Our target is a DUF2283 domain-containing protein from an unclassified Streptomyces. The site we are looking at spans a strand, the short helix after it and the nearby loops, along with a stretch leading into the arginine-rich tail.

Here is the target: MNHPADLVLVFDRDEELAVFPSLPAAEAGLEAIDVADGEFAAFTAEGRIVDLRAPEGAEGPVLVARTEEDGREDLERHLARFWSRRPGHAPLGPEGTARLLLDGGSRAARRGPRRFRNPFRRRRAPRS

And here is our starting nanobody: DVQLVESGGGLVQAGGSLRLSCAASGFSLSSYAMYWGRQAPGKGREWVSGIQSSGGSTAYASSVKGRFTISRDNAKNTLYLQMNNLKPEDTALYYCARRDWLHGTDAYWGQGTQVTVSS

Predicted complex (target, then binder):
């Protein structure tokens, strides 16, 4: 369904991975404060570097842009670290990982340890 | 426990409108990025629209931009999708989902509410 150039893989400092089906989905799903703090590395499933910016700071929008820069080696390195912490699962490549996480992750997320969003990042407090 | 319960679906003629609701319990809606997805018969899940936890940045799939509006009411802990100028290709099971960063997966979604658009 989604073309690999549209699938966005975003790694944080702890090598946790968020996957988005498109650049607009990433813009709506990433928090500007985390982007401004430089916490993420982002790639398309094809291996192009994705640029993340928070030009108006922590309360502003996130801009997500595909670049022409080759990030395949870095993407594979991040992905290897992600899978190394999951020894019961066969490692997948970038597209396979992205599709797996988009399609099949709900049960694990339901009952995984819920006590932590990353405790070393600012919590996103409610702002009405 | 985290729960998401969608409502507001139904049968509507092309060109019509519906407003979907997603009632959240077990967490504060305002603390998470949220999104609407849909699944048409025989197709995979499609992301439709999302909204940041930080209170106002929204995004839309190109197929719905200009017709659908995502919003939330923090006092009611409820997410909404206003759908205008509906088309037969919008026919799908619509679900809301909470973004969860811990394991790189979309954490929770509800059972969904059916939208059927007749031509």
């Amino acid at each position: 369904m989604n073309h690999p150039a549209d699938l966005v893989l975003v790694f944080d400092r702890d090598e946790e991975l968020a996957v988005f089906p498109s650049l607009p989905a990433a813009e709506a799903g990433l928090e500007a404060i985390d982007v401004a703090d430089g916490e993420f590395a982002a790639f398309t499933a094809e291996g192009r570097i994705v640029d993340l910016r928070a030009p108006e700071g922590a309360e502003g929008p996130v801009l997500v842009a595909r670049t022409e820069e080759d990030g395949r080696e870095d993407l594979e390195r991040h992905l290897a670290r992600f899978w190394s912490r999951r020894p019961g699962h066969a490692p997948l490549g970038p597209e396979g990982t992205a599709r797996l996480l988009l399609d099949g992750g709900s049960r694990a997320a339901r009952r995984g340890p819920r006590r932590f969003r990353n405790p070393f990042r600012r919590r996103r407090a409610p702002r009405s | 426990d985290v729960q998401l319960v969608e409502s507001g679906g139904g049968l509507v003629q092309a060109g019509g409108s519906l407003r979907l609701s997603c009632a959240a319990s077990g967490f504060s809606l305002s603390s998470y990025a949220m999104y609407w997805g849909r699944q048409a018969p025989g197709k995979g899940r499609e992301w439709v629209s999302g909204i940041q936890s930080s209170g106002g940045s929204t995004a839309y799939a190109s197929s719905v931009k200009g017709r659908f509006t995502i919003s939330r009411d923090n006092a009611k802990n409820t997410l909404y999708l206003q759908m205008n100028n509906l088309k037969p290709e919008d026919t799908a099971l619509y679900y809301c989902a909470r973004r969860d960063w811990l394991h790189g997966t979309d954490a929770y979604w509800g059972q969904g509410t059916q939208v059927t658009v007749s031509s």

Numbering runs sequentially along each chain, with no antibody scheme. Every structure and outcome you will hear about is computed, and none comes from a laboratory measurement.

At the start, the binder's framework W47 rests on the target's P21, P24 and A25, CDR2 meets the end of that helix, and CDR3 reaches the strand. Each trial mutates the best design so far, which we call the baseline.

We begin with Q52N in CDR2 and H103S in CDR3. The glutamine hydrogen-bonds to the backbone of target A28 and L30, while the histidine grazes target E16, L17, R86 and P113. Predicted binding is greatly improved, and this becomes the baseline. N52 keeps those bonds and lies against target E31, and binder S54 and S57 gain hydrogen bonds, although framework R45 loses its own. The shorter amide may let CDR2 settle closer, but we cannot divide the credit between the mutations.

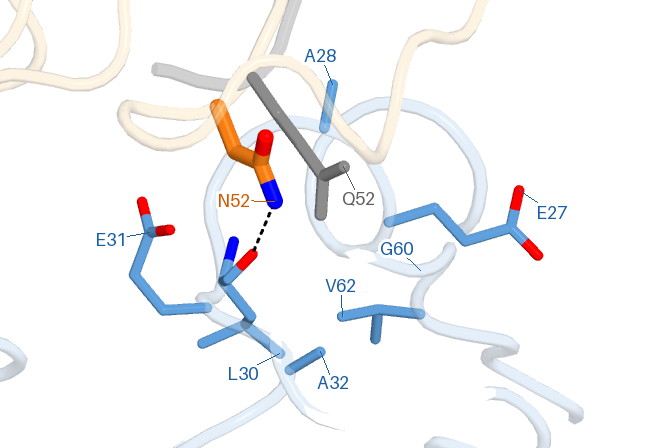
Q52N is shown with the old side chain gray, the new one orange, and target residues including A28, L30 and E31 blue. Only one of the repeated predictions is pictured each time, with dashes for its possible hydrogen bonds; a bond that most other predictions lack is treated as absent in the text.

Trial 2 combines A33D, S54D and G56S. The alanine sits against target G29, the serine's backbone bonds to target E31, and the glycine skims the target's E59 to P61 loop. Computed binding goes down sharply, and no reliable pose emerges. Plausibly, the new carboxylates are repelled by the target's nearby glutamates.

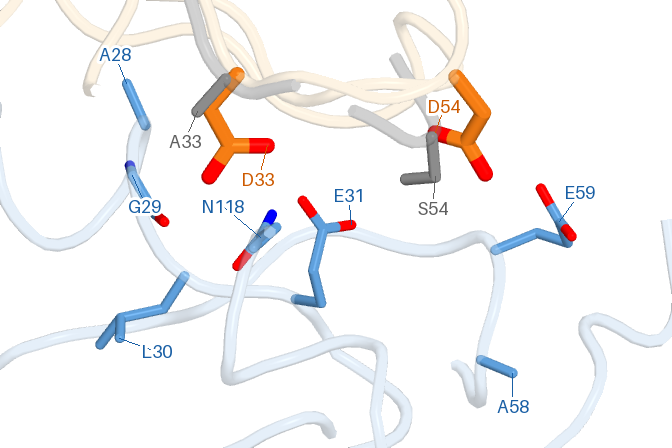
A33D and S54D are laid onto the baseline pose near target G29, E31 and E59.

Next come S54G, G56R and R98Y. We have just met the first two positions, and binder R98 brushes target F116. This is expected to be a much weaker binder. The pose shifts, Y98 meets target P113, and positions 52 and 54 lose hold of target E31. Contacts gained elsewhere apparently cannot make up for a loosened CDR2.

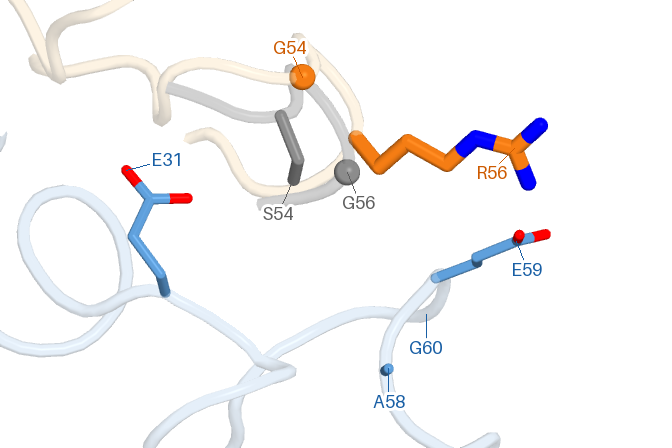
G56R and S54G appear with target E31, E59 and G60.

Trial 4 tries Y32M, S53T and A59L. The tyrosine grazes target R117, the serine bonds to target E31 and R121, and the alanine rests on target P24. The set is predicted to be very harmful, with no dependable placement. Leucine may be too large for a spot where a methyl group already reaches the proline.

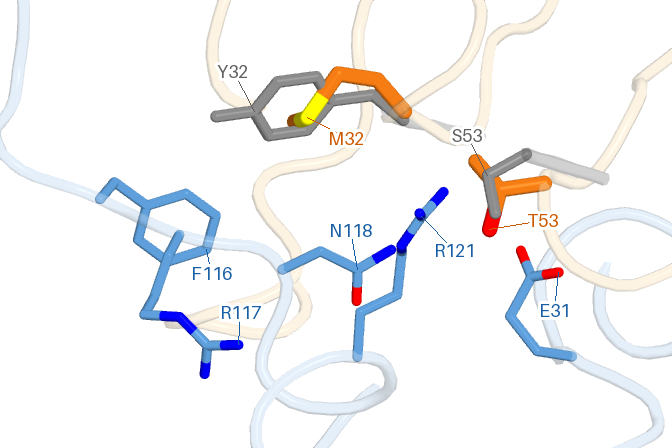
S53T and Y32M are overlaid on the baseline pose beside target E31, R117 and R121.

Now take R98E, T105V and Y108A, all in CDR3. The arginine and threonine touch the target only lightly, while the tyrosine bonds to the backbone of target G112 and R114 and leans on P113. Predicted binding is greatly reduced. In a shifted pose, V105 meets target G105, but A108 hardly reaches target R114. Losing the ring could explain this, as could reversing the charge at 98.

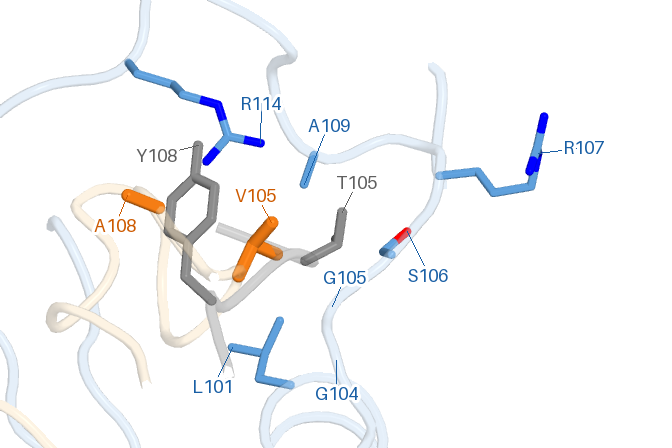
T105V and Y108A are shown with target G104, G105 and R114.

Trial 6 brings N52R, R98W and W101F. The asparagine holds the end of the target's helix, the arginine brushes target F116, and the tryptophan lies on target A18 and F120. Computed binding falls steeply, leaving no trustworthy pose. One guess is that a long arginine cannot reproduce the short amide's fit against the backbone.

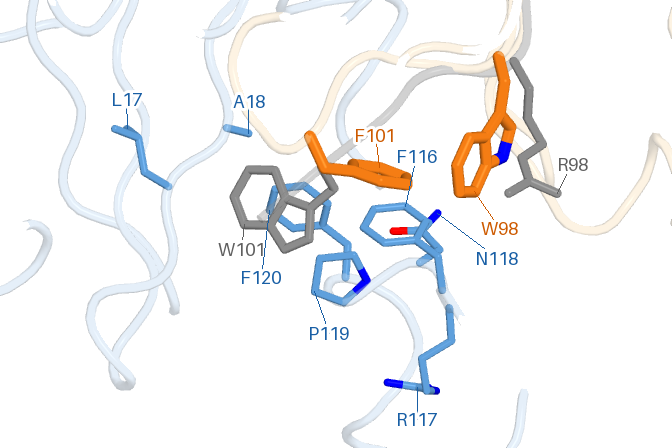
W101F and R98W are placed on the baseline pose among target A18, F116 and F120.

What about A59I with Y108I? The alanine contacts target P24, and the tyrosine holds target G112 through R114. The pair is predicted to be strongly harmful. We have no credible pose to inspect, but isoleucine might crowd the proline at one position, and it has no hydroxyl to offer at the other.

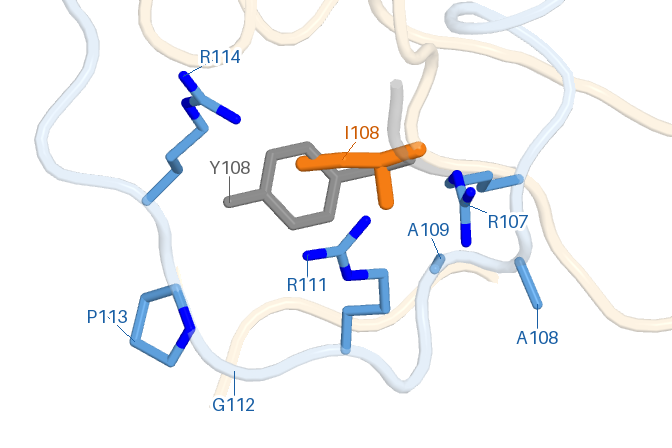
Y108I is laid onto the baseline pose near target G112, P113 and R114.

Trial 8 pairs S57T with R99D. The serine bonds to the backbone of target E27 and V62 and touches P61, and the arginine lies against target F20. Predicted binding drops a long way, and the placement is uncertain. Threonine keeps the hydroxyl, but its extra methyl may not fit between those backbones; neither mutation is tested alone.

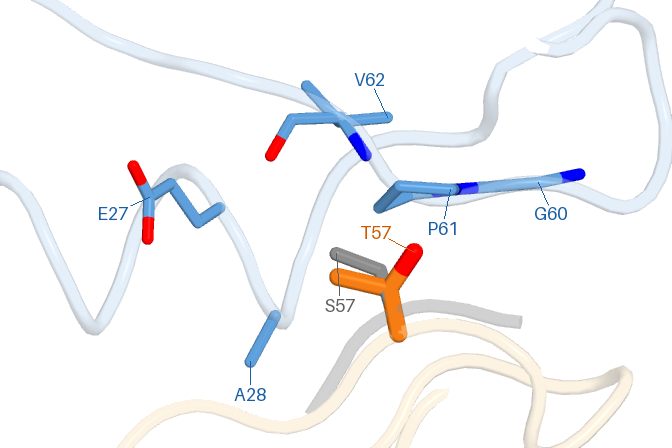
S57T is overlaid on the baseline pose with target E27, P61 and V62.

Then we have S30W, I51W and G104Y. The serine's backbone bonds to target R121, while the isoleucine and glycine just reach target A28 and L101, respectively. We get a far weaker predicted binder with no settled pose. Three new aromatic rings may simply be too much bulk.

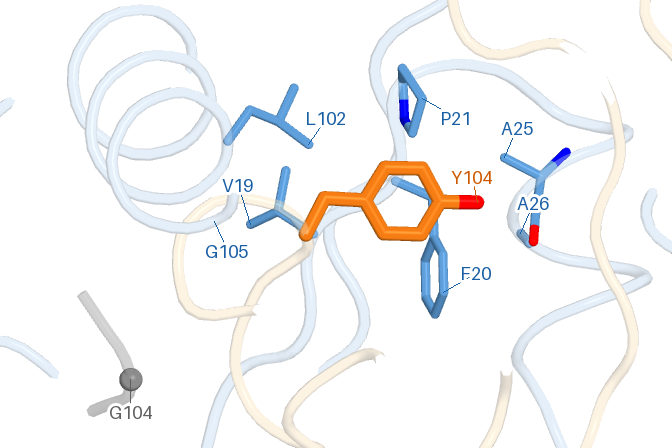
G104Y is set on the baseline pose near target V19, F20 and L102.

Trial 10 makes R99D, W101Y and L102K. The arginine contacts target F20, the tryptophan target A18 and F120, and the leucine target E16 and P119. Computed binding goes up, and we carry all three forward as the baseline. The pose shifts: Y101 lies across target V19, F20, P21 and L102, K102 meets target A18, and D99 has no consistent partner. Binder S103 now bonds to target E16 and L17. Tyrosine seems to suit this hydrophobic patch, though the gain belongs to the whole set. Notice that R99D also appeared in trial 8, so its company matters.

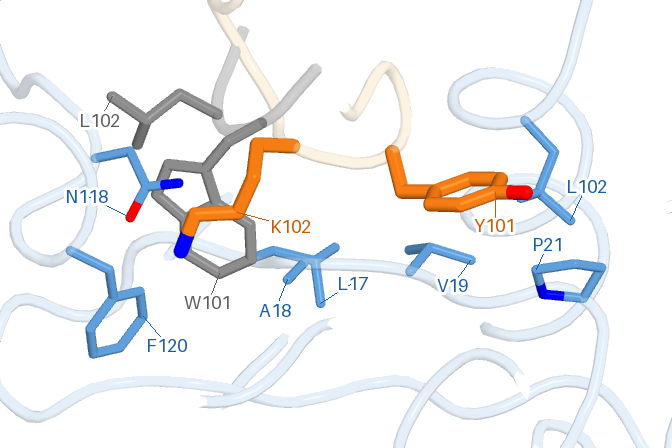
W101Y and L102K appear with target A18, V19 and P21, the old binder laid onto the new pose.

Next are S31Y and K102R. The serine has no regular contact, and the lysine rests on target A18. Predicted binding is reduced. Y31 reaches target P126 and R102 keeps the lysine's contact, but the pose moves and binder S54 loses its bond to target E31. That looks like a poor trade for a touch on the tail.

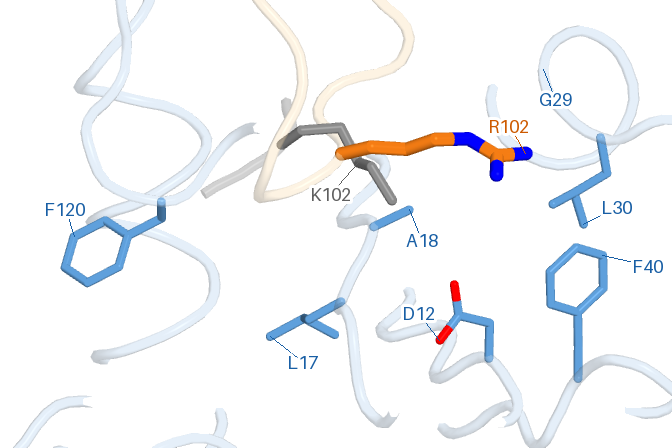
K102R is shown among target D12, L17 and A18.

Trial 12 introduces D99S, K102S and S103R. The aspartate has no steady partner, the lysine touches target A18, and the serine bonds to target E16 and L17 while resting on F82. The combination is predicted to be very harmful, and no convincing pose results. Arginine probably cannot fit where the small hydroxyl meets the strand.

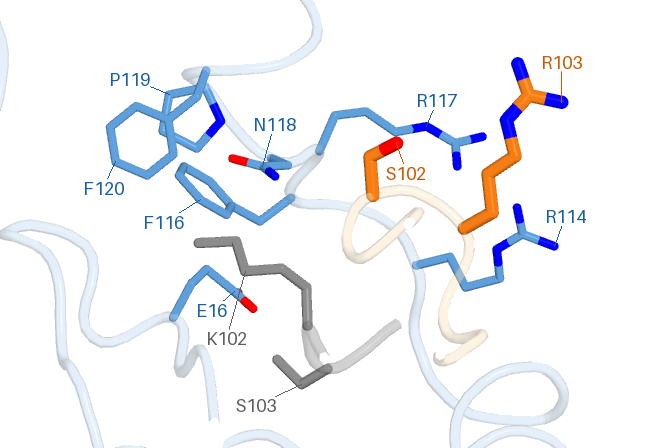
S103R and K102S are laid onto the baseline pose near target E16, N118 and F120.

Consider now S57R and Y101R. The serine bridges target E27 and V62, and the tyrosine covers the patch around target F20. Computed binding goes far down, without a reliable placement. Either mutation could be responsible, since one puts bulk in a tight spot and the other puts charge on a nonpolar surface.

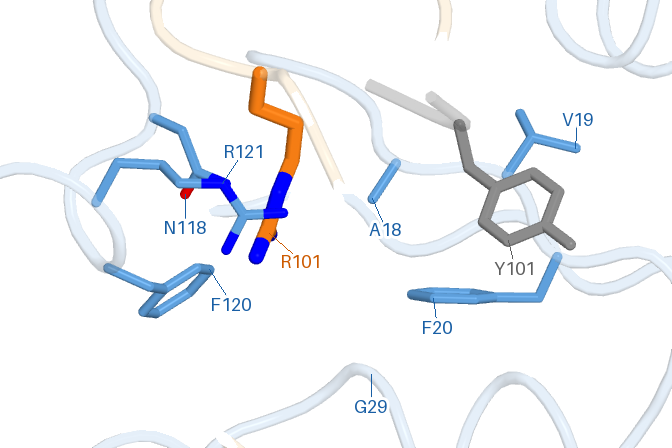
Y101R is overlaid on the baseline pose beside target A18, V19 and F20.

Trial 14 tests S30I, G56M and S57Y. Binder S30 now has no stable contact, while G56 skims the loop around target P61 and S57 bonds to target E27 and V62. This is expected to bind much more weakly. The pose is unresolved, but larger side chains plausibly push CDR2 off that loop.

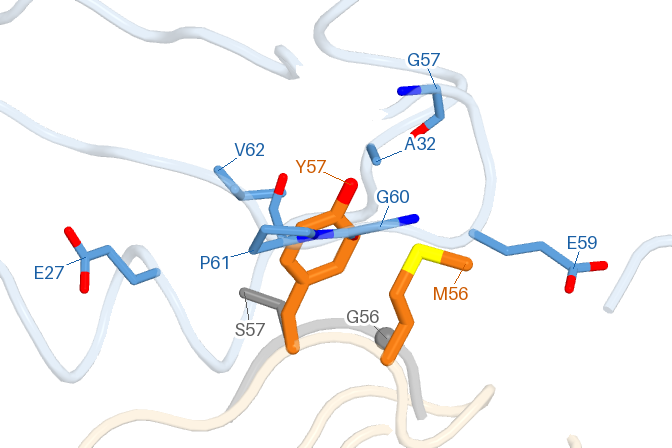
S57Y and G56M are placed on the baseline pose with target E27, P61 and V62.

We turn to S53R and D106Q. The serine bonds to target E31 through both backbone and side chain, and the aspartate grazes target R110. Predicted binding is essentially unchanged, so the baseline stays. In a shifted pose, R53 keeps the backbone bond and lies against target E31, while Q106 meets target R115. This suggests that the backbone at 53 matters more than the hydroxyl.

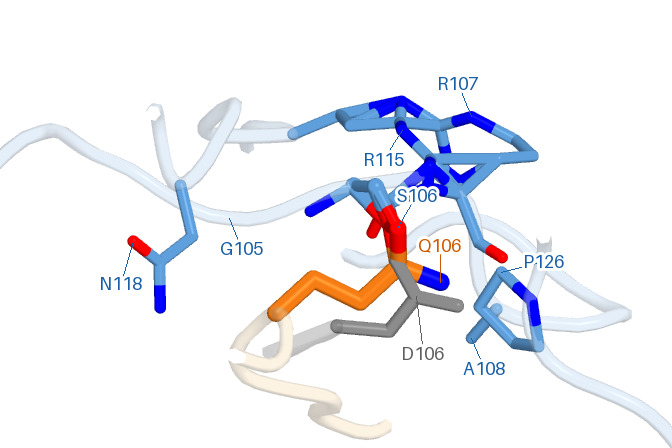
D106Q is shown with target residues including S106, R107 and R115.

Trial 16 joins A33S to S54D. The alanine rests on target G29, and the serine's backbone bonds to target E31. Predicted binding is heavily reduced, with no clear pose. As in trial 2, we may be seeing acid repel acid, or a polar group disturbing a snug methyl contact.

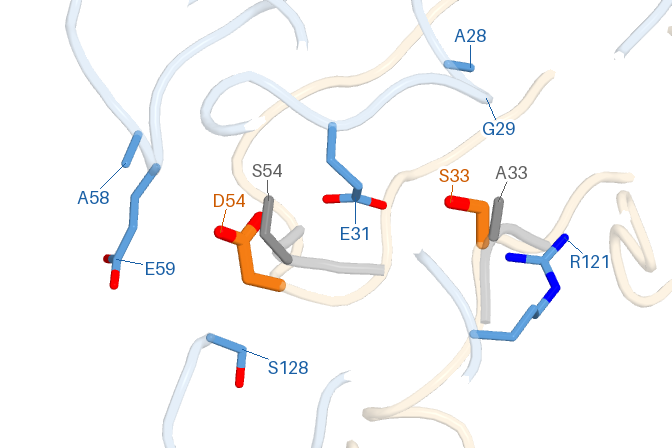
A33S and S54D are set on the baseline pose near target G29, E31 and E59.

Now come S30G, S31W and T105I. Neither serine has a lasting contact, and the threonine brushes target R110 and N118. Computed binding drops sharply, and the nanobody cannot be placed with confidence. Such sparse contacts do not explain the result.

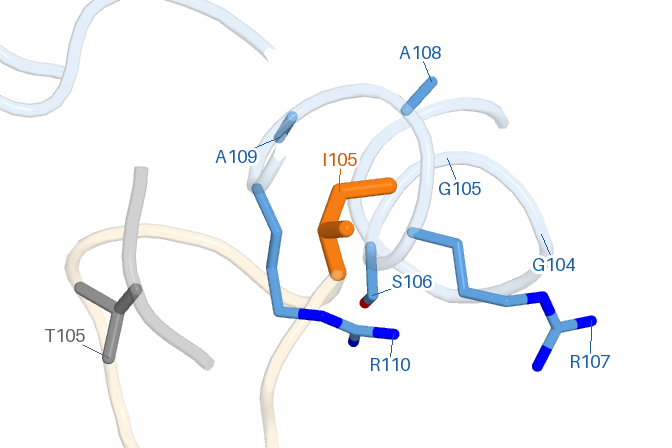
T105I is laid onto the baseline pose along target G104 to R110.

Trial 18 makes S28T, S31Y and G56S. The serines have no regular partners, and the glycine skims target E59 to P61. The set is predicted to be very harmful, again without a dependable pose. The contacts say little, though the CDR2 turn may need glycine's flexibility.

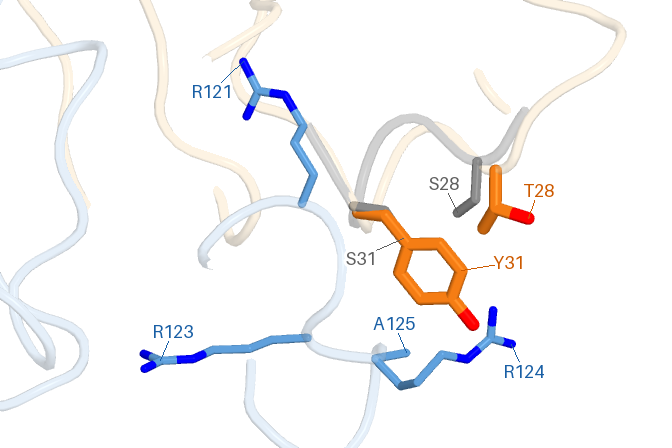
S31Y and S28T are overlaid on the baseline pose near target R121, R123 and R124.

So the best design is the one from trial 10, carrying Q52N, R99D, W101Y, L102K and H103S. Its predicted binding is far better than the starting design's, and its interface is modelled with confidence.

Here is its sequence: DVQLVESGGGLVQAGGSLRLSCAASGFSLSSYAMYWGRQAPGKGREWVSGINSSGGSTAYASSVKGRFTISRDNAKNTLYLQMNNLKPEDTALYYCARDDYKSGTDAYWGQGTQVTVSS

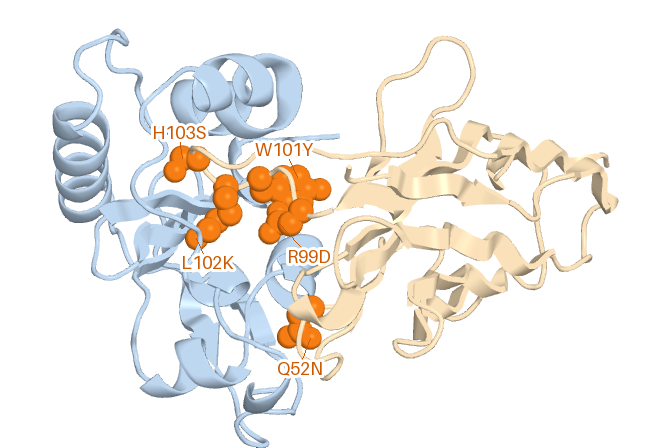
The whole final complex shows the target in pale blue and the binder in pale orange, with side chains that differ from the start as orange spheres.

What does this target want? Remembering that mutations always came in groups, the predictions favor a compact, polar CDR2, with N52, S53 and S54 gathered around target E31, glycine at 56, and S57 bonding to the backbone of target E27 and V62. Position 53 can also take arginine. Along the helix, they favor keeping binder W47, which was never varied, and the small A33 and A59 against target G29 and P24. In CDR3, they favor tyrosine at 101 on the hydrophobic patch, lysine at 102 against target A18, and a small hydroxyl at 103 for target E16 and L17. They argue against acid at 33 or 54, added bulk at 56, 57 or 59, arginine at 52, 101 or 103, and gaining contacts on the tail at the expense of CDR2's hydrogen bonds.